# Recognising a strand edge on bacterial D-aminoacyl-tRNA deacylase

The edge of a β-strand poses a double chemical problem: a partner must satisfy its backbone hydrogen bonds while fitting side chains against the surfaces on either side. Here the strand belongs to bacterial D-aminoacyl-tRNA deacylase, and the partner is a 68-residue minibinder.

Target sequence: MKAVIQRVKKASILVESKIISEIGYGLLVLICVEKEDDEKVLDWIAKKIVNLRIFPDENGKFNLSVKDIKGEILLVSNFTVCGLLKKGTRPTFHLASEPEKAEKLLKILYEKIKNKGISVKEGVFGAYMEVHLINDGPVTLYLEYPYKNEKN

Starting binder: DMPGLIVIIQARPGHRLHIWVFDADDRLLLDVEVSQDEPDYRGLDPTVPMDIIRIALAAAREAERLNS

Predicted complex (target, then binder):
Amino acid sequence: MKAVIQRVKKASILVESKIISEIGYGLLVLICVEKEDDEKVLDWIAKKIVNLRIFPDENGKFNLSVKDIKGEILLVSNFTVCGLLKKGTRPTFHLASEPEKAEKLLKILYEKIKNKGISVKEGVFGAYMEVHLINDGPVTLYLEYPYKNEKN
Amino acid sequence: DMPGLIVIIQARPGHRLHIWVFDADDRLLLDVEVSQDEPDYRGLDPTVPMDIIRIALAAAREAERLNS
Repeated sequence: MKAVIQRVKKASILVESKIISEIGYGLLVLICVEKEDDEKVLDWIAKKIVNLRIFPDENGKFNLSVKDIKGEILLVSNFTVCGLLKKGTRPTFHLASEPEKAEKLLKILYEKIKNKGISVKEGVFGAYMEVHLINDGPVTLYLEYPYKNEKN
Repeated sequence: DMPGLIVIIQARPGHRLHIWVFDADDRLLLDVEVSQDEPDYRGLDPTVPMDIIRIALAAAREAERLNS
């Protein structure tokens, strides 16, 4: 699974120019579900999204999680995230899962995050979505699990 | 026990990026500040794979694309 996460002052999803979903202070999470993803991958991603300390404390240090600040999470499917590393080689999205699996696993991920006691909202799977956001920072995260590195 | 990758990117004044990279166990692999316009790899730990830096820059560009 690959994810791009943005720290936001607010974010919203629009479909046909209507707001379908919106959050305040928190995280916009762009998810690509991969063919080999399973519940173990979802557990790892959910834990990191909720617990990563990327919000500033009173001294400006990254000591607070989205949960600590009582923030919100907006989950959005974005298969182009699977192609981010396809640099000078041809970009391929064949590692991205089939739509039915992606929708199922994103729903499970939503429930896993919700069960951690945090406000979580989602986009509309398969819809053309406009994503509107105000970055906070900007602070951007990239998560990849599993990750295979030739030096490891 | 599977390997993972965590990249954190903070925008800095002067079109610069502060980049942290962690493994799945929260071990720090990289902590640098680079120019977004002309990334300078001098002073980077040579044991850190160049692909990690490219991931960080690609993620920053995707974030900017969504903000426009």

All structures and effects on binding are computational judgements from a structure prediction model, not measurements.

The binder's first strand pairs with the target's backbone between Pro138 and Glu144, and its helix lies alongside. Each trial alters the best design so far, and changes carry forward only where stated.

## Trial 1

Binder alanine 24 to isoleucine enlarges a loop residue resting on target Trp44. Asparagine 67 to aspartate charges a helix residue that touches target Leu133 and hydrogen-bonds to Asn135. The result is a large predicted loss, and the binder cannot be placed reliably. Crowding or the loss of a hydrogen-bond donor could be responsible.

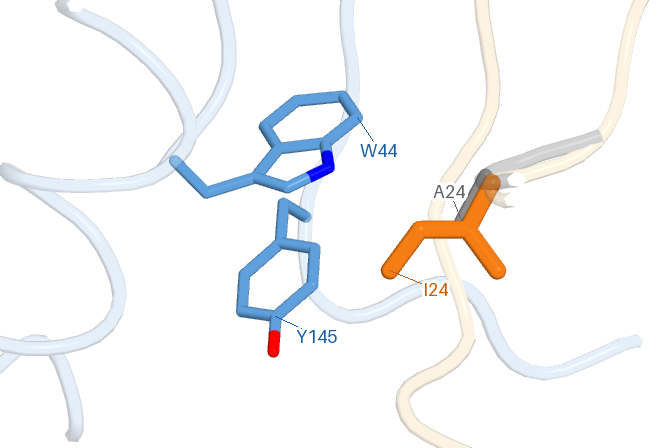
Alanine 24 (gray) to isoleucine (orange), beside target Trp44 and Tyr145 (blue). Dashes in these pictures mark polar contacts in a single prediction; only those that persist from model to model count as bonds in the text.

## Trial 2

Proline 3 to glutamate alters a loop residue whose backbone bonds to target Tyr147, while leucine 57 to methionine alters a helix residue with no lasting target contact. Predicted binding is stronger, and both changes are kept. Glu3 retains the bond and Met57 stays disengaged, so their contacts do not explain the gain.

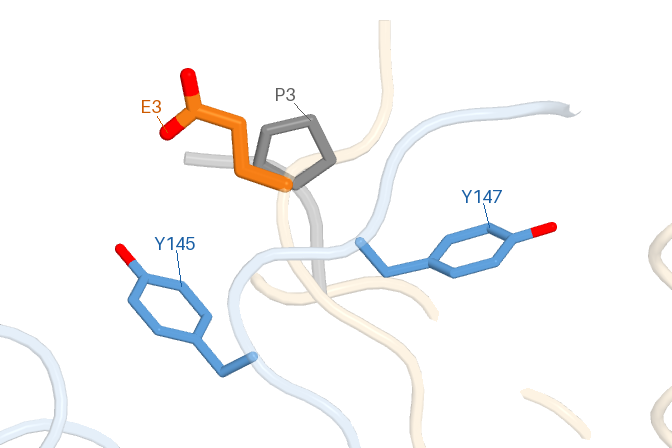
Proline 3 to glutamate, with target Tyr145 and Tyr147.

## Trial 3

The first strand takes leucine 5 to tyrosine and isoleucine 6 to tryptophan. Leu5 pairs with the backbone of target Glu144 and touches Tyr147; Ile6 lies against target Trp44, Lys48, Leu52 and Leu143. The modelled interface improves greatly, and both carry forward.

Tyr5 keeps the same partners, Trp6 loses Lys48, and binder Met2 gains target Lys40, Tyr145 and Pro146. Added aromatic surface may help, though neither change can be credited alone.

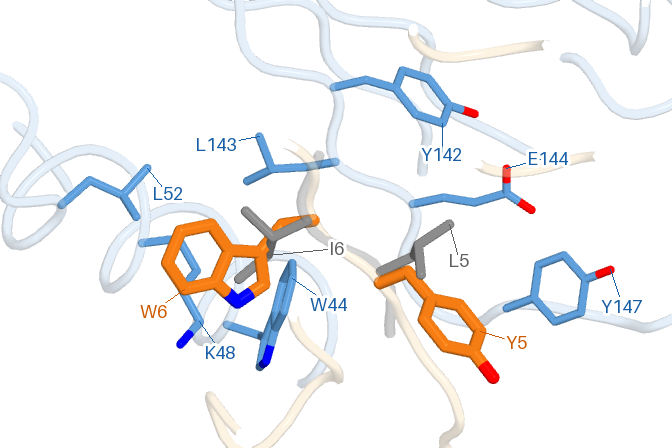
Leucine 5 to tyrosine and isoleucine 6 to tryptophan, with target Trp44, Leu52, Leu143, Glu144 and Tyr147.

## Trial 4

Tyrosine 5 to arginine replaces the ring beside target Tyr147. Glutamate 64 to phenylalanine affects a helix residue that grazes target Asn135 and Pro138. The pair is expected to reduce affinity sharply, and no dependable complex emerges. A flexible cation may be a poor substitute for the ring.

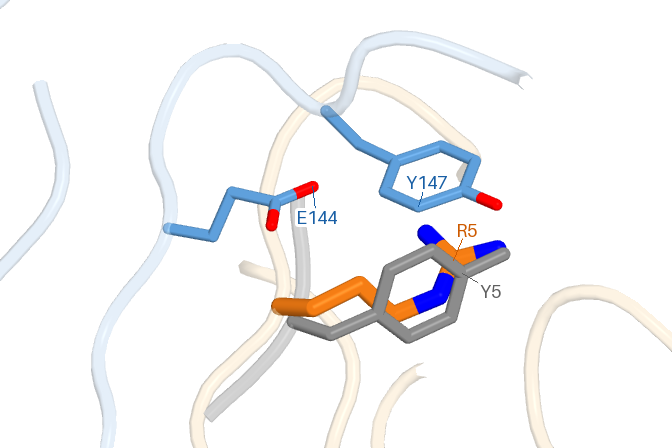
Tyrosine 5 to arginine, with target Glu144 and Tyr147.

## Trial 5

Tryptophan 6 to isoleucine restores the original side chain against target Trp44, Leu52 and Leu143. Asparagine 67 to leucine removes an amide bonded to the backbone of target Asn135. Predicted binding is weaker. The binder shifts, Ile6 regains target Lys48, and Leu67 meets target Pro138. The missing hydrogen bond is one plausible cause.

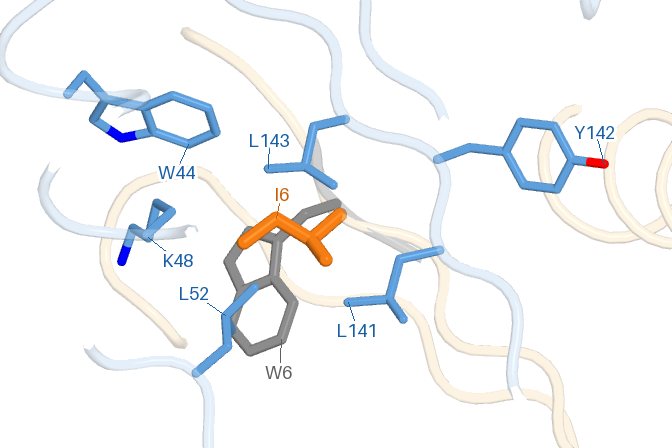
Tryptophan 6 to isoleucine, with target Trp44, Lys48, Leu52 and Leu143.

## Trial 6

Glycine 4 to lysine adds a side chain where the loop skims target Glu144, Tyr145 and Tyr147. Aspartate 51 to tryptophan replaces a helix residue that touches target Lys86 and hydrogen-bonds to Tyr147. The modelled interface deteriorates severely, leaving the binder's position uncertain. Either site may lack room for the extra bulk.

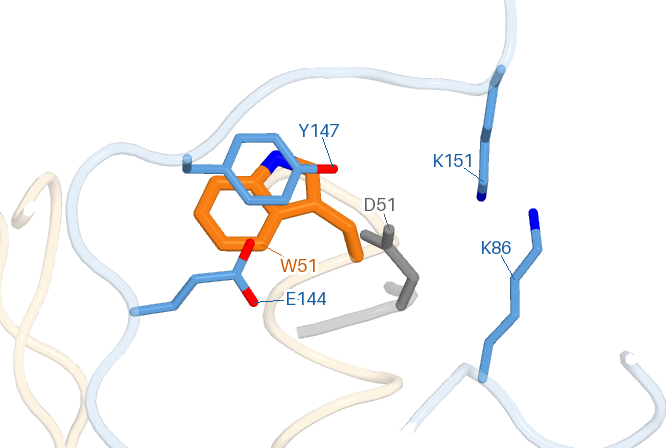
Aspartate 51 to tryptophan, overlaid on the earlier pose, with target Lys86, Glu144, Tyr147 and Lys151.

## Trial 7

Alanine 24 to methionine lengthens a residue that sits against target Trp44 and Tyr145, its backbone bonded to Trp44. Aspartate 51 to glutamine removes the charge near target Lys86 and Tyr147. These changes are predicted to weaken binding greatly. Without a trustworthy structure, loop crowding and lost charge attraction remain conjectures.

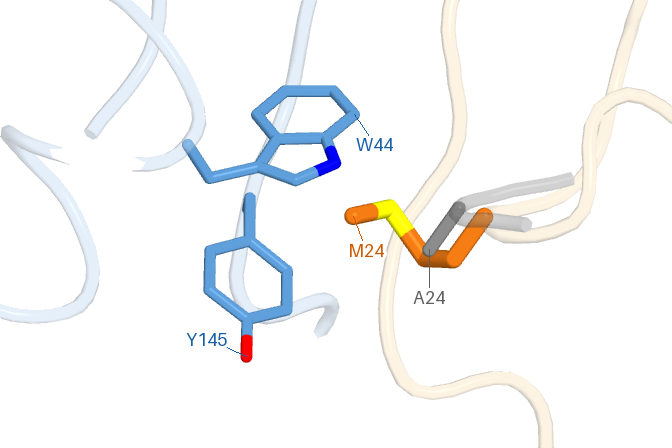
Alanine 24 to methionine, with target Trp44 and Tyr145.

## Trial 8

Tyrosine 5 to phenylalanine deletes a hydroxyl near target Glu144 and Tyr147. Isoleucine 55 to leucine reshapes a helix residue touching target Leu84, Leu85 and Tyr142. A large predicted loss follows. Phe5 adds packing against target Tyr142 and Glu144, but Leu55 leaves Leu84 and binder Met2 changes partners. The hydroxyl, the branching or both may matter.

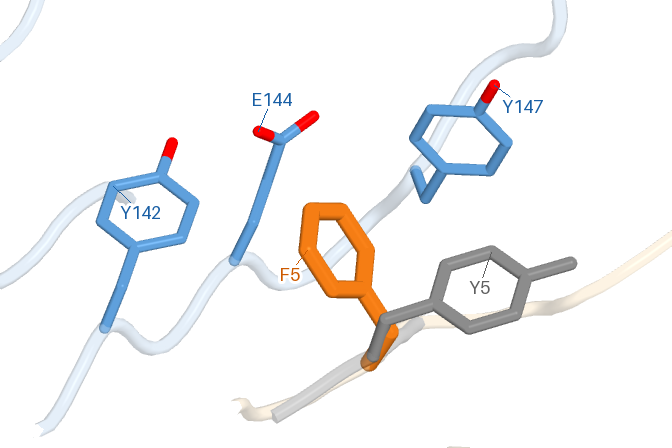
Tyrosine 5 to phenylalanine, with target Tyr142, Glu144 and Tyr147.

## Trial 9

Alanine 24 to tryptophan sets an indole by target Trp44 and Tyr145, and asparagine 67 to valine replaces the amide bonded to target Asn135. Predicted binding is much weaker. Trp24 reaches no new partner, and Val67 touches only target Leu133, suggesting that a hydrogen bond is lost without compensation.

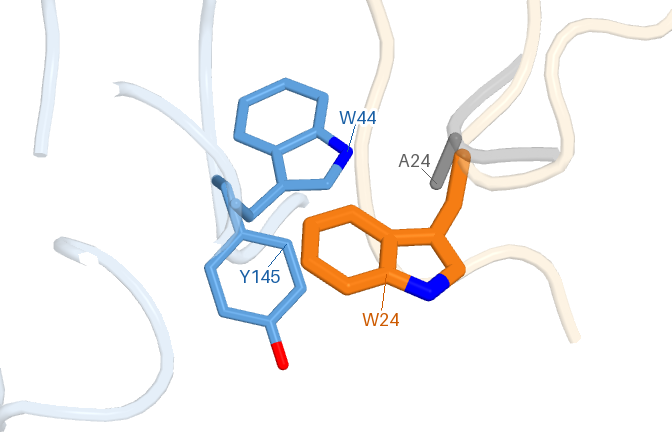
Alanine 24 to tryptophan, with target Trp44 and Tyr145.

## Trial 10

Glutamate 3 to arginine reverses the charge of the residue bonded to target Tyr147. Tryptophan 6 to isoleucine again trims the side chain facing target Trp44, Leu52 and Leu143. This is a predicted gain, and both changes stay. Arg3 now also leans on Tyr147, and Ile6 recovers target Lys48. That patch apparently does not need an aromatic partner.

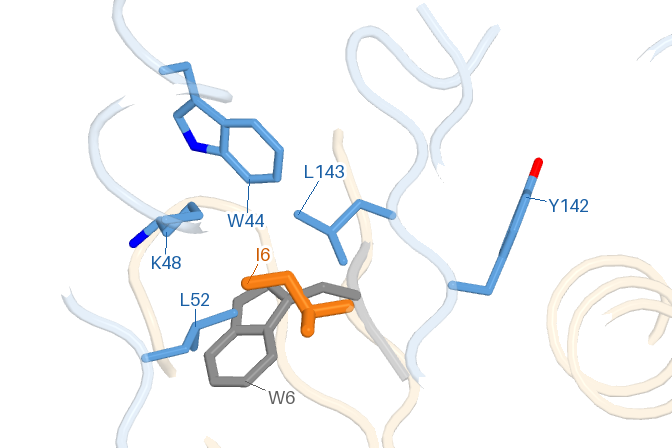
Tryptophan 6 to isoleucine, with target Trp44, Lys48, Leu52 and Leu143.

## Trial 11

Tyrosine 5 to leucine removes the ring next to target Tyr147, and isoleucine 53 to valine shortens a helix residue lacking a consistent target partner. The modelled interface deteriorates markedly. Leu5 keeps its predecessor's contacts, but binder Arg3 and Pro49 lose their packing against Tyr147. The tyrosine may organise this region, although the valine could share the blame.

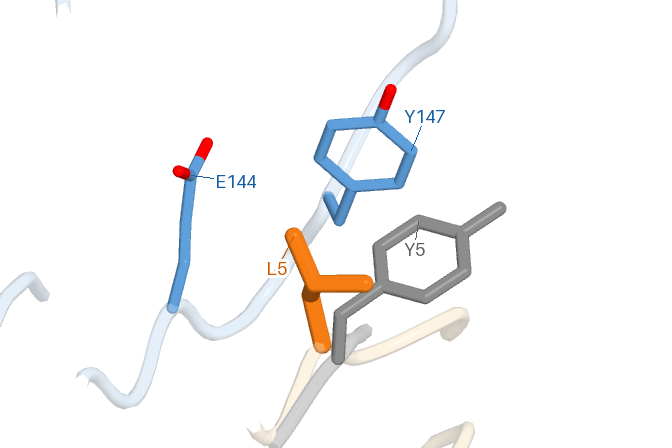
Tyrosine 5 to leucine, with target Glu144 and Tyr147.

## Trial 12

Glutamine 10 to tryptophan enlarges a strand residue lying on target Phe62 and Val139. Leucine 66 to lysine charges a helix residue touching target Val131 and Leu133. Together they are expected to reduce affinity substantially. Trp10 keeps both partners while Lys66 disengages, probably because a charge suits that nonpolar patch poorly.

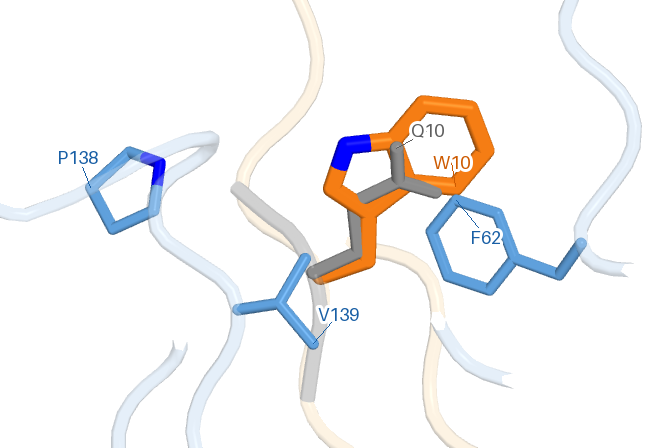
Glutamine 10 to tryptophan, with target Phe62, Pro138 and Val139.

## Trial 13

Arginine 3 to glutamate restores the acid beside target Tyr147, and valine 48 to glutamine alters a loop residue with no persistent target contact. The pair is predicted to strengthen binding and enters the best design so far.

Glu3 keeps only its backbone bond, and Gln48 finds no partner. The binder resettles, however, and its Tyr5 gains packing against target Tyr142 and a further hydrogen bond to Glu144. The benefit may therefore be indirect.

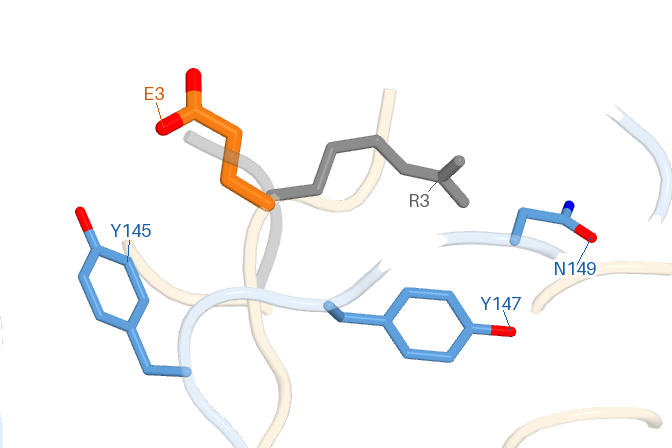
Arginine 3 to glutamate, with target Tyr145, Tyr147 and Asn149.

## Trial 14

Threonine 47 to tyrosine alters a loop residue that touches target Asn135 and Pro138, its backbone bonded to Gln6. Glutamate 64 to tyrosine replaces an acid now hydrogen-bonded to target Asn149. The predicted loss is large. Both bonds disappear, as does one from binder Pro46 to target Thr140, suggesting that the rings disturb a close polar fit.

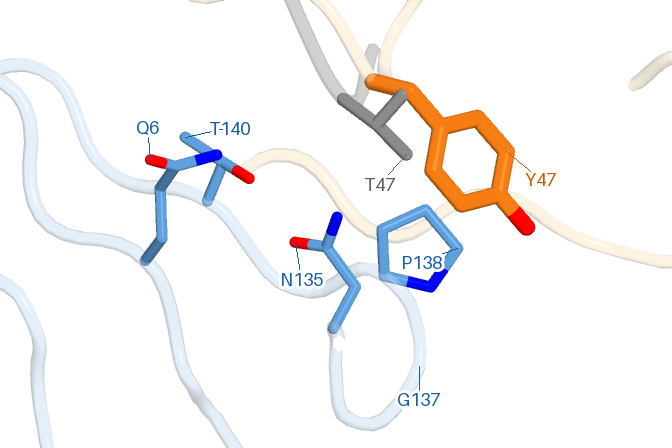
Threonine 47 to tyrosine, with target Gln6, Asn135, Pro138 and Thr140.

## Trial 15

Glutamate 3 to asparagine neutralises the residue bonded to target Tyr147, and glutamine 10 to tyrosine puts a ring over target Val139. Predicted binding is essentially unchanged, and neither is kept. Asn3 preserves the backbone bond, while Tyr10 adds target Phe62 and Gly137 to no evident advantage.

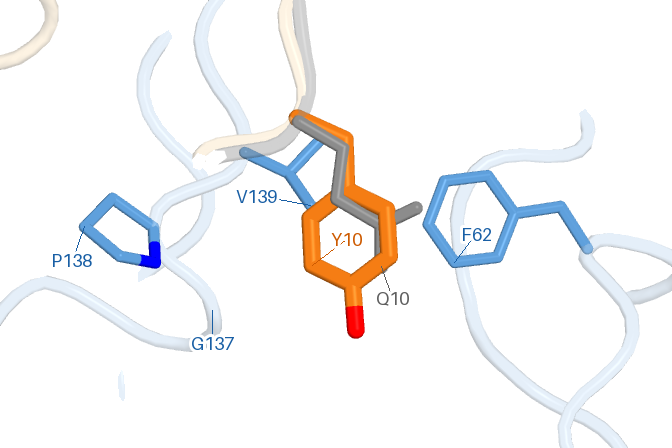
Glutamine 10 to tyrosine, with target Phe62, Gly137, Pro138 and Val139.

## Trial 16

Isoleucine 8 to threonine brings a hydroxyl to the strand position facing target Ile54 and Leu141. Isoleucine 52 to leucine reshapes a helix residue against target Val4, Gln6 and Thr140. The modelled interface deteriorates. Thr8 loses Ile54, and Leu52 exchanges Gln6 for Leu141. Threonine is probably too short and polar for its hydrophobic surroundings, though its effect is not isolated.

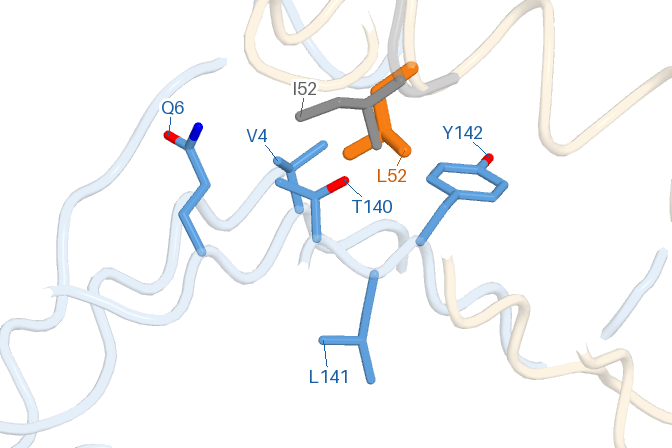
Isoleucine 52 to leucine, with target Val4, Gln6, Thr140 and Leu141.

## Trial 17

Isoleucine 9 to methionine alters a residue paired with the backbone of target Thr140, and glutamine 10 to phenylalanine alters its neighbour on target Val139. Expected affinity stays about level, so neither carries forward. Met9 adds packing against Thr140, and Phe10 reaches target Phe62 and Gly137. Extra contact here again seems to count for little.

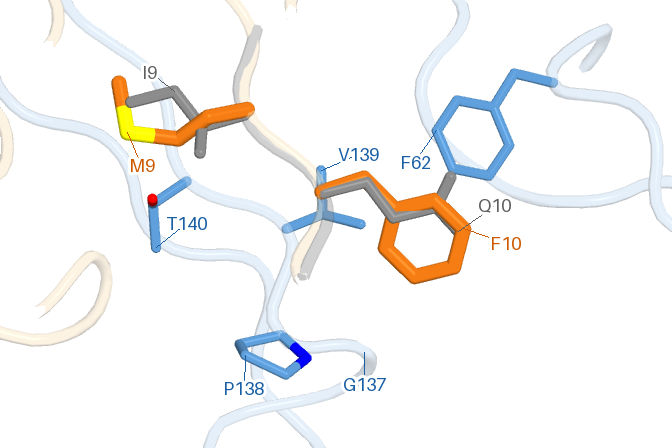
Isoleucine 9 to methionine and glutamine 10 to phenylalanine, with target Phe62, Gly137, Val139 and Thr140.

## Trial 18

Glycine 4 to asparagine modifies the loop brushing target Glu144, Tyr145 and Tyr147. Isoleucine 8 to tyrosine places a ring against target Ile54 and Leu141. Predicted binding is far weaker, with no convincing placement of the binder. The loop may need glycine's flexibility, or the ring may overfill its site.

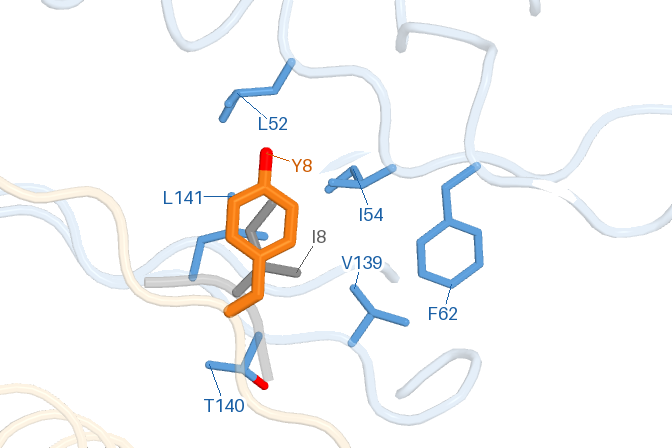
Isoleucine 8 to tyrosine, with target Leu52, Ile54, Phe62 and Leu141.

## Trial 19

Alanine 24 to methionine recurs beside target Trp44 and Tyr145, now with glutamate 64 to histidine at the hydrogen bond to target Asn149. The outcome is a predicted loss. Met24 keeps its packing but loses the backbone bond to Trp44, and His64 only grazes Asn149. Either missing bond could account for it.

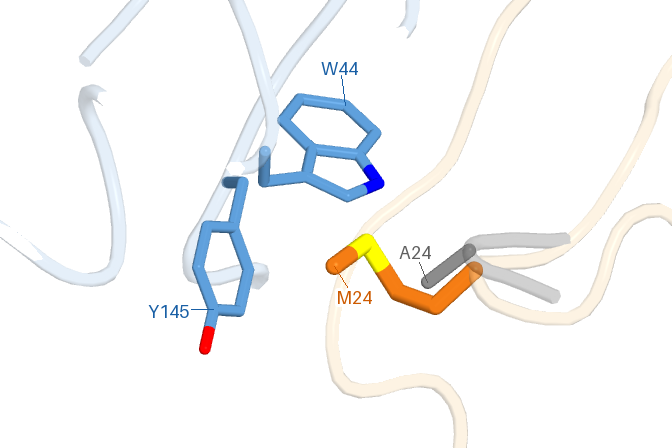
Alanine 24 to methionine, with target Trp44 and Tyr145.

## What the target asks of a binder

The best design overall comes from trial 13. It differs from the start by Glu3, Tyr5, Gln48 and Met57, and has a confidently modelled interface with far stronger predicted binding.

Final binder: DMEGYIVIIQARPGHRLHIWVFDADDRLLLDVEVSQDEPDYRGLDPTQPMDIIRIAMAAAREAERLNS

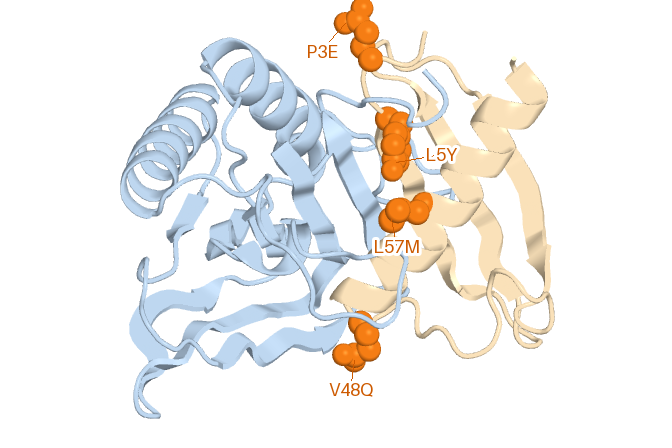
The final complex, with the target pale blue, the binder pale orange and side chains that differ from the start as orange spheres.

The predictions favor a backbone ladder joining binder positions 3, 5, 7, 9 and 11 to target Tyr147, Glu144, Tyr142, Thr140 and Pro138. Along it, they favor tyrosine at 5, which both packs and hydrogen-bonds, and branched hydrophobic side chains at 6 and 8. Positions 3, 9 and 10 appear more tolerant.

Around this strand, the preferred binder keeps Gly4 and Ala24 small, rests Trp20 on target Phe62, and pairs Asp26 with target Lys48. Its Met50, Ile52 and Ile53 supply nonpolar packing from the helix, while Glu64 and the backbone of Thr47 add hydrogen bonds.

Because the changes come in pairs, individual warnings are inferences. The predictions disfavor bulk at binder positions 4, 24 and 47, replacement of Tyr5 or Ile8, lysine at 66, and loss of the polar side chains Asp51, Glu64 and Asn67.